A surface that mixes exposed hydrophobic side chains with charged loops poses two problems at once: a binder has to cover the greasy parts without burying polar groups that lack a partner. The site here is such a surface, on the mRNA-degrading endonuclease toxin of a MazEF toxin-antitoxin module from Thermomonosporaceae, and the binder is a nanobody. All structures are computed, so every effect on binding is a prediction rather than a measurement.

Target sequence: MRRGEIWRIKGPLRREHIVLVVGSDALAKMYPTVQVVPIFDPGTARDTLVTVTLPDKPRAGVALVPGVHPVRREDAPLERLGQVDADVMDRVDIALRAVFDL

Starting nanobody: QVQLQESGGGLVQPGGSLTLSCAASGYDDNLIAIGWFRQAPGKENEGVAAILIGSGRTTYADSVKGRFTISRDNAKDTVYLRMNSLKPEDTAIYYCASLHVDYEENKLYHYWGQGTQVTVSS

Modelled complex:
């Protein structure tokens, strides 16, 4: 699981989730967990100061940035769905700074 | 159902102040954030300020930092936007919105108020 990738992962209670990897690749190699942001289907949500709408490819959805959390690299991943472009990750970084008041 | 009602808009001179209110009802446990958005004539809708329900952290668009303050009265389920040092560029319809997660359908929703007009003019 590398920064900018979208993965289907195993979550609690055998539920499967879609996540965007936001953690540093260097730190992910050194520690058992990597930081991810959950991706939801859009519903009626739009871009906000704390969400990021993803392009249709590789996987459409809305990244809920306040939901950032660690996942275990060895146990959680089920399927790599693709990678988002750098401009998407720039928008995610802006939202992360807002969530952490940086 | 979540219902949101904005109030407090009006006409104000440059440099003036207004406070908008968003009265909310029907909130559920899936509420993530409440925020303010604005749409000026001929422009796209933009986020202005948001408050995260769990942490209480606030965030602002760069164009309003230092001038606007979002706050929430936990007892009254009311969110406020205090707007100081208003400029003509702040003229817009201001919308209150809440952001929710539907875990069963794996979706995010906004619920929107009707909007309130703020006009900053000499």
């Amino acid at each position: 699981m590398r920064r900018g990738e979208i993965w289907r992962i195993k979550g609690p209670l055998r539920r499967e989730h879609i996540v965007l990897v936001v953690g540093s690749d260097a730190l992910a190699k050194m520690y058992p967990t990597v930081q991810v942001v959950p991706i939801f289907d859009p519903g009626t949500a739009r871009d906000t100061l704390v969400t990021v709408t993803l392009p249709d490819k590789p996987r459409a959805g809305v990244a809920l940035v306040p939901g950032v959390h660690p996942v275990r690299r060895e146990d959680a991943p089920l399927e790599r769905l693709g990678q988002v472009d750098a401009d998407v990750m720039d928008r995610v970084d802006i939202a992360l700074r807002a969530v952490f008041d940086l | 159902q979540v219902q949101l009602q904005e109030s407090g808009g009006g006409l104000v001179q440059p440099g003036g102040s207004l406070t908008l209110s968003c009265a909310a009802s029907g909130y559920d446990d899936n509420l993530i954030a409440i925020g303010w958005f604005r749409q000026a004539p001929g422009k796209e809708n933009e986020g202005v300020a948001a408050i995260l329900i769990g942490s209480g952290r606030t965030t602002y668009a760069d164009s309003v930092k230092g001038r606007f303050t979002i706050s929430r009265d936990n007892a009254k389920d009311t969110v406020y936007l205090r707007m100081n040092s208003l400029k003509p560029e702040d003229t817009a319809i201001y919308y209150c919105a809440s952001l929710h997660v539907d875990y069963e359908e794996n979706k995010l929703y906004h619920y929107w108020g009707q909007g309130t007009q703020v006009t900053v003019s000499s």

Numbering is sequential along each chain, not by an antibody scheme. At the start, the nanobody's CDR3 loop lies across target F40 and the loop that follows it, while CDR2 meets target L49, V50, P66, A98 and F100. Each trial makes replacements in the reference, the best nanobody so far.

## Trial 1: position 110

H110->E leaves predicted binding about the same. In CDR3, histidine rests against target A45 and R46 and hydrogen bonds to T44 and the R46 backbone. Glutamate loses the T44 bond but forms a salt bridge with R46, which may only repay the cost of taking a charge out of water. H110 stays.

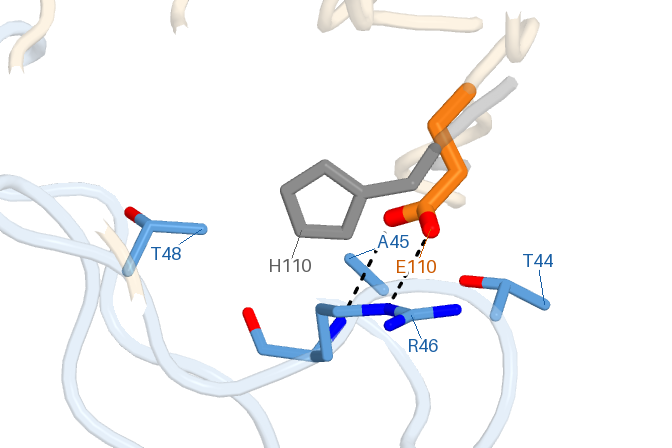
H110->E beside target T44, A45 and R46, with the old side chain gray, the new one orange and target residues blue. Each close-up shows one of several predicted models, with close polar atoms joined by dashes; only those that persist from model to model count as bonds in the text.

## Trial 2: position 106

With N106->P, the nanobody is about as likely to bind, by the model. Both versions of this CDR3 residue touch target F40, but proline, which has no backbone NH, loses the backbone hydrogen bond with target D41. That bond appears dispensable, and the reference is unchanged.

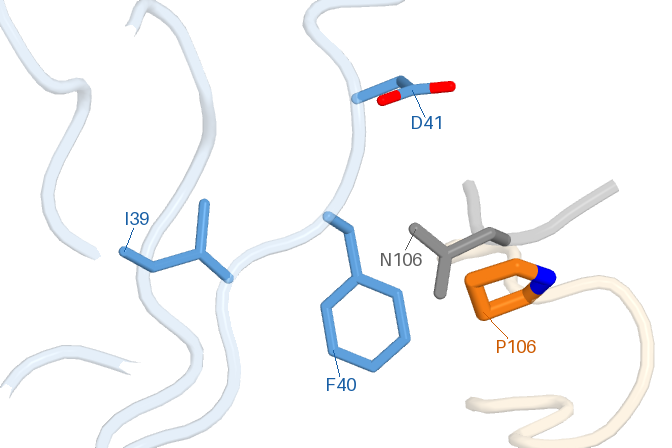
N106->P beside target I39, F40 and D41.

## Trial 3: position 59

T59->V gives a better predicted binder and becomes the reference. The CDR2 threonine sits against target L49 and A98; valine keeps both and also reaches V50. Exchanging a hydroxyl for a methyl barely alters size, so the gain probably comes from matching nonpolar surroundings.

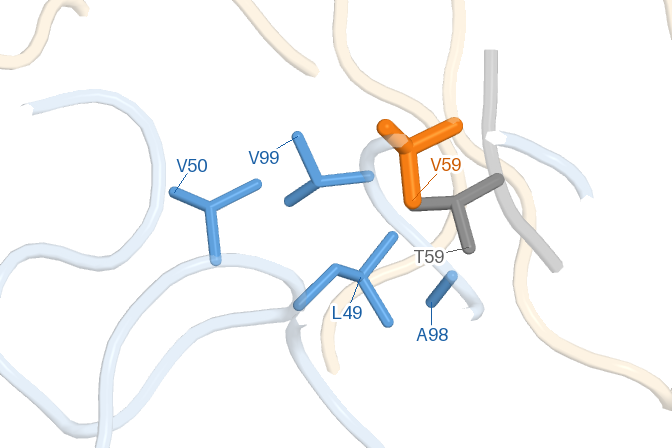
T59->V among target L49, V50, A98 and V99.

## Trial 4: positions 107, 108 and 109

K107->V/L108->R/Y109->D is far less likely to bind, by the model, and is dropped. In the reference, binder L108 nestles against target F40, V62 and L64, while its two neighbors only graze the target. Putting a charge into that hydrophobic patch is a plausible cause, but the variant cannot be placed reliably and the three effects cannot be separated.

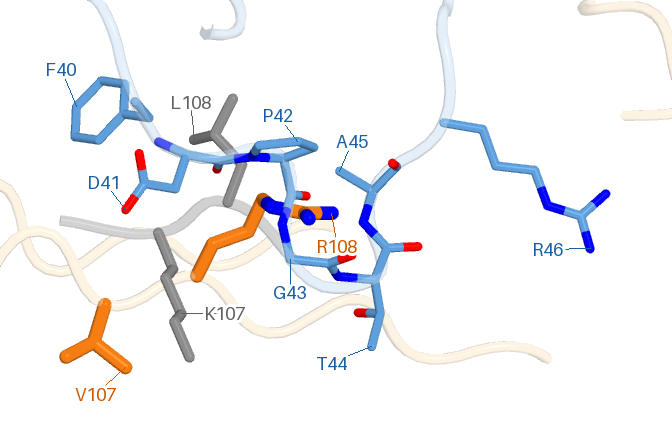
L108->R and K107->V, laid onto the earlier design's pose, beside target F40 through R46.

## Trial 5: positions 50, 108 and 109

A50->W/L108->W/Y109->M makes a far poorer predicted binder, so the reference stands. Binder A50, in CDR2, lies at the edge of target L49, and binder L108 already covers its hydrophobic patch. Tryptophan may be too bulky at either position, though the model gives no dependable arrangement in which to check this.

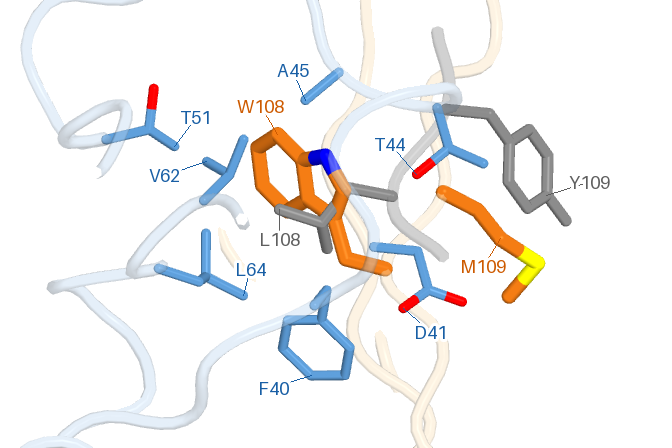
L108->W and Y109->M near target F40, T44, V62 and L64.

## Trial 6: position 106

N106->W makes the nanobody more likely to bind, by the model, and is carried forward. Tryptophan gives up the backbone bond with target D41 but spreads across H17, P38 and F40 and hydrogen bonds to the I39 backbone. An indole seems well suited here, offering a broad face and an NH donor together.

Elsewhere, binder R57 gains a salt bridge with target D101, binder V101 meets target L64, and binder E104 gains a backbone hydrogen bond to target R15.

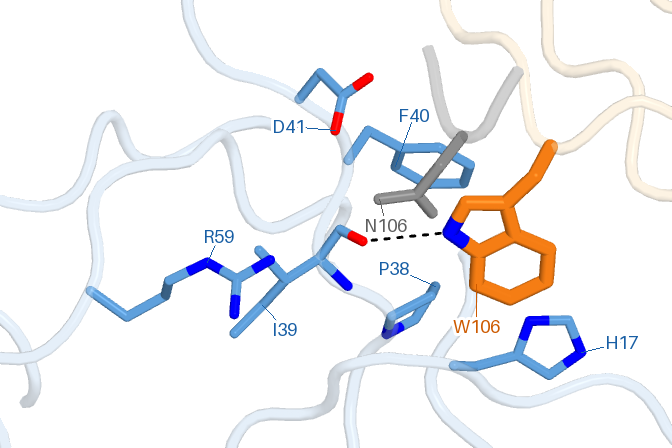
N106->W beside target H17, P38, I39, F40 and D41.

## Trial 7: position 99

L99->W yields a poorer predicted binder and is set aside. This CDR3 leucine lightly brushes target T48, V50, T51 and L64. Tryptophan presses on T48, while binder R57 loses its salt bridge and binder Y103 leaves target F40. The larger ring may be nudging the rest of the interface out of place.

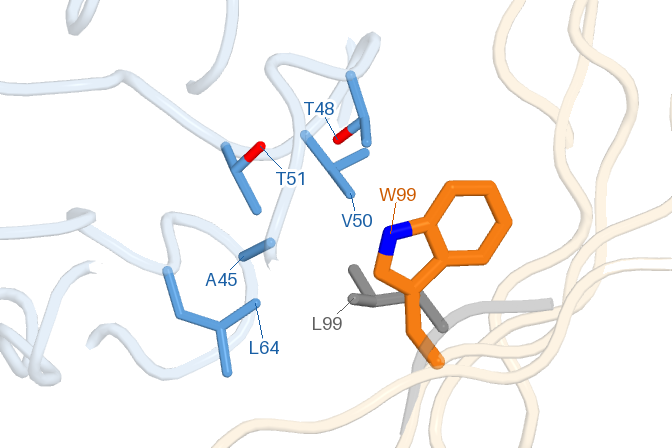
L99->W among target T48, V50, T51 and L64.

## Trial 8: positions 57, 59 and 106

By the model, R57->I/V59->T/W106->N is less likely to bind, and it is not kept. Isoleucine exchanges the salt bridge to target D101 for contact with V99. Threonine loses target A98, and asparagine recovers the target D41 bond while giving up H17, P38 and I39. Undoing two earlier gains could explain the decline without any effect from isoleucine.

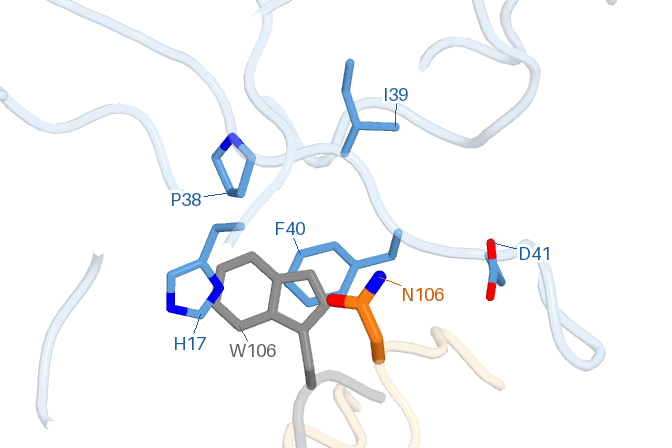
W106->N beside target H17, P38, I39, F40 and D41.

## Trial 9: positions 57, 106 and 107

R57->S/W106->H/K107->E is a poorer predicted binder than the reference, which stays. Serine loses the bridge to target D101, histidine lacks tryptophan's packing, and glutamate touches target G43. Binder L108 gains backbone hydrogen bonds with target D41, T44 and A45, but these apparently cannot offset the lost side-chain contacts.

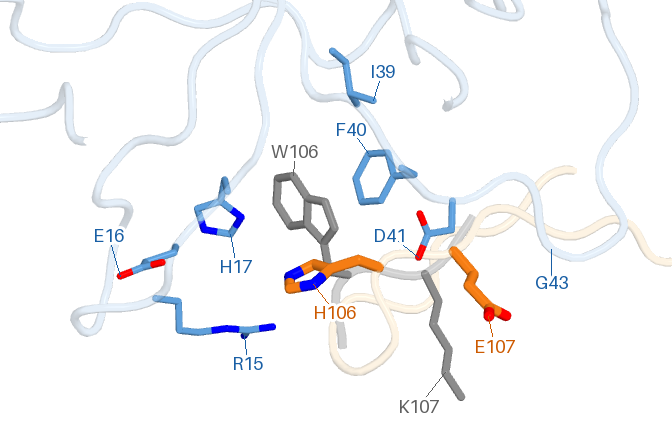
W106->H and K107->E near target H17, F40, D41 and G43.

## Trial 10: position 107

K107->I makes no clear difference to predicted binding, and lysine is retained. Both residues only skim target F40. Extra hydrophobic character probably earns little where a side chain has so little surface to cover.

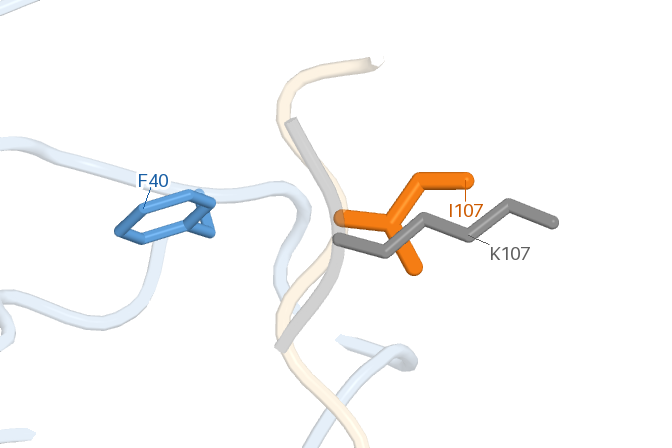
K107->I beside target F40.

## Trial 11: position 59

V59->L is an equally good predicted binder, more or less, so valine remains. In the current reference, valine contacts target L49 and A98, and leucine adds V50 and V99. The position seems to accept either aliphatic residue, and more contacts do not automatically bring an advantage.

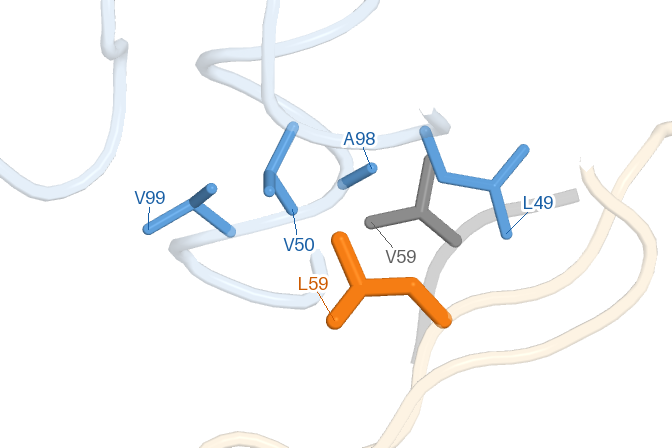
V59->L among target L49, V50, A98 and V99.

## Trial 12: position 52

After L52->F, the nanobody is less likely to bind, by the model, and leucine is kept. This CDR2 residue touches target P66 and V99, whereas phenylalanine touches P66 and V50. Both side chains are hydrophobic, which suggests that the flat ring fits less well than the branched chain.

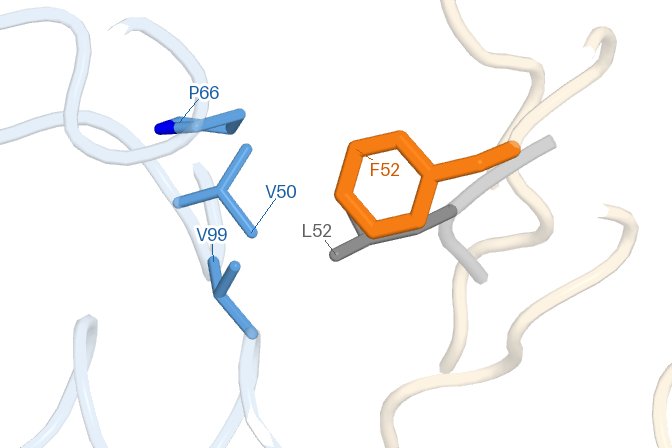
L52->F near target V50, P66 and V99.

## Trial 13: position 106

W106->Y produces a far poorer predicted binder and is discarded. Tyrosine still lies against target H17 and F40 and makes hydrogen bonds to H17 and, through its backbone, D41, but it misses P38 and I39. Binder R57, V101 and Y103 lose contacts too. Aromatic character alone seems insufficient; the indole's shape and donor position may both matter.

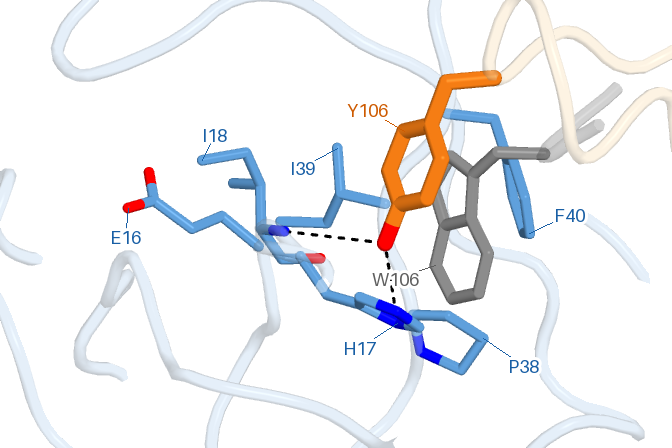
W106->Y beside target H17, P38, I39 and F40.

## Trial 14: position 57

The model makes R57->Y less likely to bind, so arginine stays. Tyrosine leans on target F100 in place of the salt bridge with target D101. Either the lost charge pair or an awkward fit of the ring could be responsible, and this replacement cannot distinguish them.

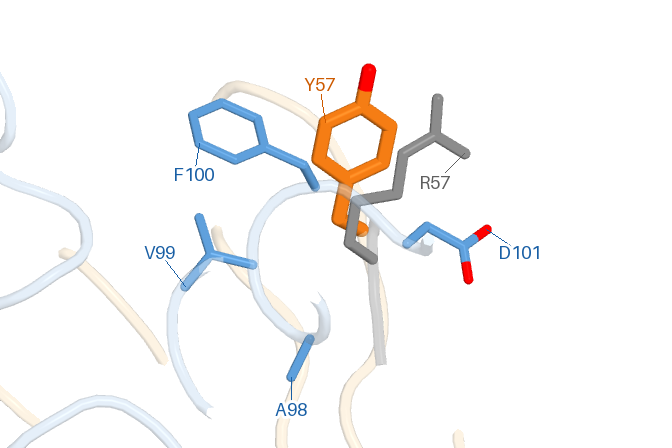
R57->Y near target A98, V99, F100 and D101.

## Trial 15: position 106

W106->I is a much poorer predicted binder and is not adopted. Isoleucine keeps target F40 and restores the D41 backbone bond, but loses H17, P38 and I39. Binder I32 and V101 also come away from target L64, and binder Y103 from target F40, despite new contacts by binder R57 and K107. A compact hydrophobic group apparently cannot replace the broad ring.

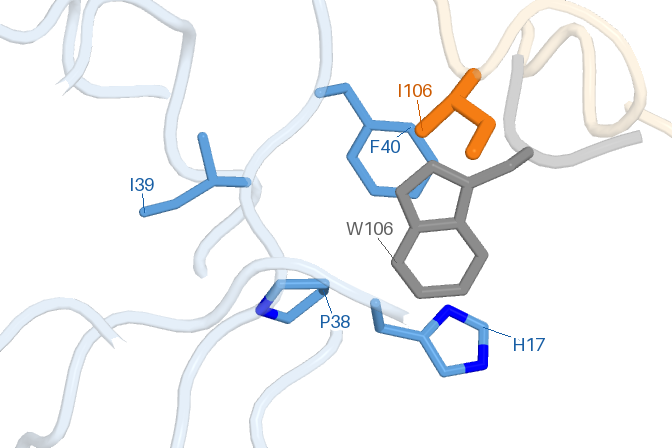
W106->I beside target H17, P38, I39 and F40.

## Trial 16: position 99

L99->A leaves the nanobody far less likely to bind, by the model, and the reference holds. Leucine's light contacts disappear, and binder L108 loses target V62. These modest changes do not fully explain so large a drop. Since tryptophan also fares poorly here, leucine may be the size needed to fill a gap or support CDR3.

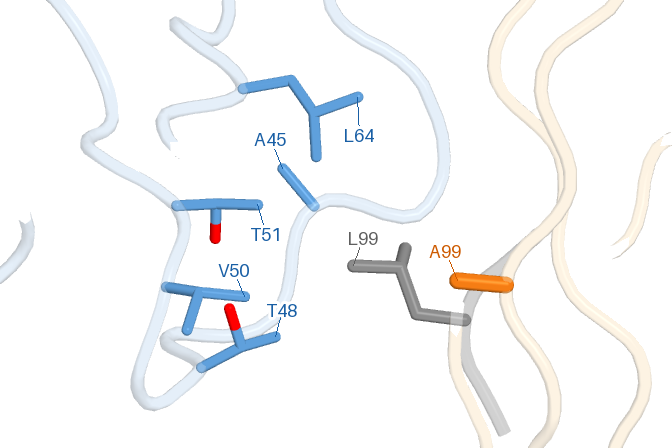
L99->A among target T48, V50, T51 and L64.

## Trial 17: positions 57, 104 and 110

R57->T/E104->D/H110->Q is a better predicted binder and becomes the reference. Threonine gives up the salt bridge and only grazes target A98, V99 and D101. Aspartate preserves the backbone hydrogen bond to target R15. Glutamine keeps target A45 and trades histidine's packing against R46 for a hydrogen bond to its backbone. Binder framework residue G47 also gains a backbone bond with target D47. No single replacement can take the credit, but the salt bridge is evidently dispensable in this combination.

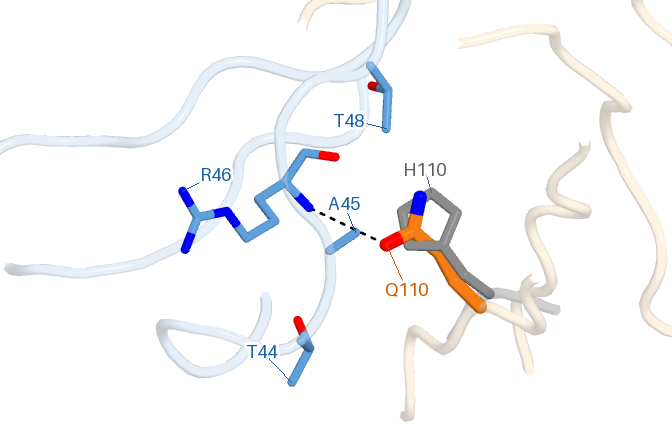
H110->Q beside target T44, A45, R46 and T48.

## What the predictions favor

The best design overall carries R57->T/V59, with that valine from T59->V, together with E104->D/N106->W/H110->Q. It is a far better predicted binder than the starting nanobody, and its interface is modelled with confidence.

Final nanobody: QVQLQESGGGLVQPGGSLTLSCAASGYDDNLIAIGWFRQAPGKENEGVAAILIGSGTTVYADSVKGRFTISRDNAKDTVYLRMNSLKPEDTAIYYCASLHVDYDEWKLYQYWGQGTQVTVSS

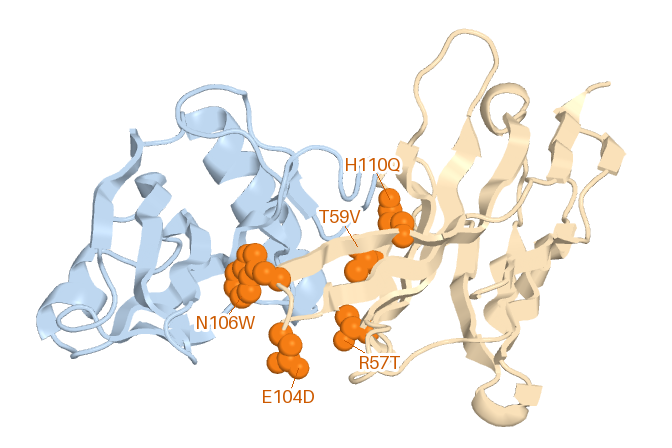
The whole final complex, with the target pale blue, the binder pale orange and side chains that differ from the start as orange spheres.

The predictions favor a closely fitted hydrophobic interface centered on target F40. Tryptophan is the clear preference at binder position 106, where it spans target H17, P38 and F40 and bonds to the I39 backbone. Binder V101, Y103 and L108 complete the cover over target F40, V62 and L64. Leucine is favored at binder positions 52 and 99, and valine or leucine at 59, facing target L49 and A98.

Around this core, the favored design has polar residues at binder positions 57, 104 and 110, and position 107 tolerates lysine or isoleucine. The predictions argue against smaller residues at 106, aromatic rings at 52, 57 and 99, and alanine at 99. Charge or bulk at 108 also looks risky, although that evidence comes only from combined replacements. An added salt bridge or backbone hydrogen bond does not reliably improve predicted binding; on this target, nonpolar side chains of a fitting size and shape appear to count for more.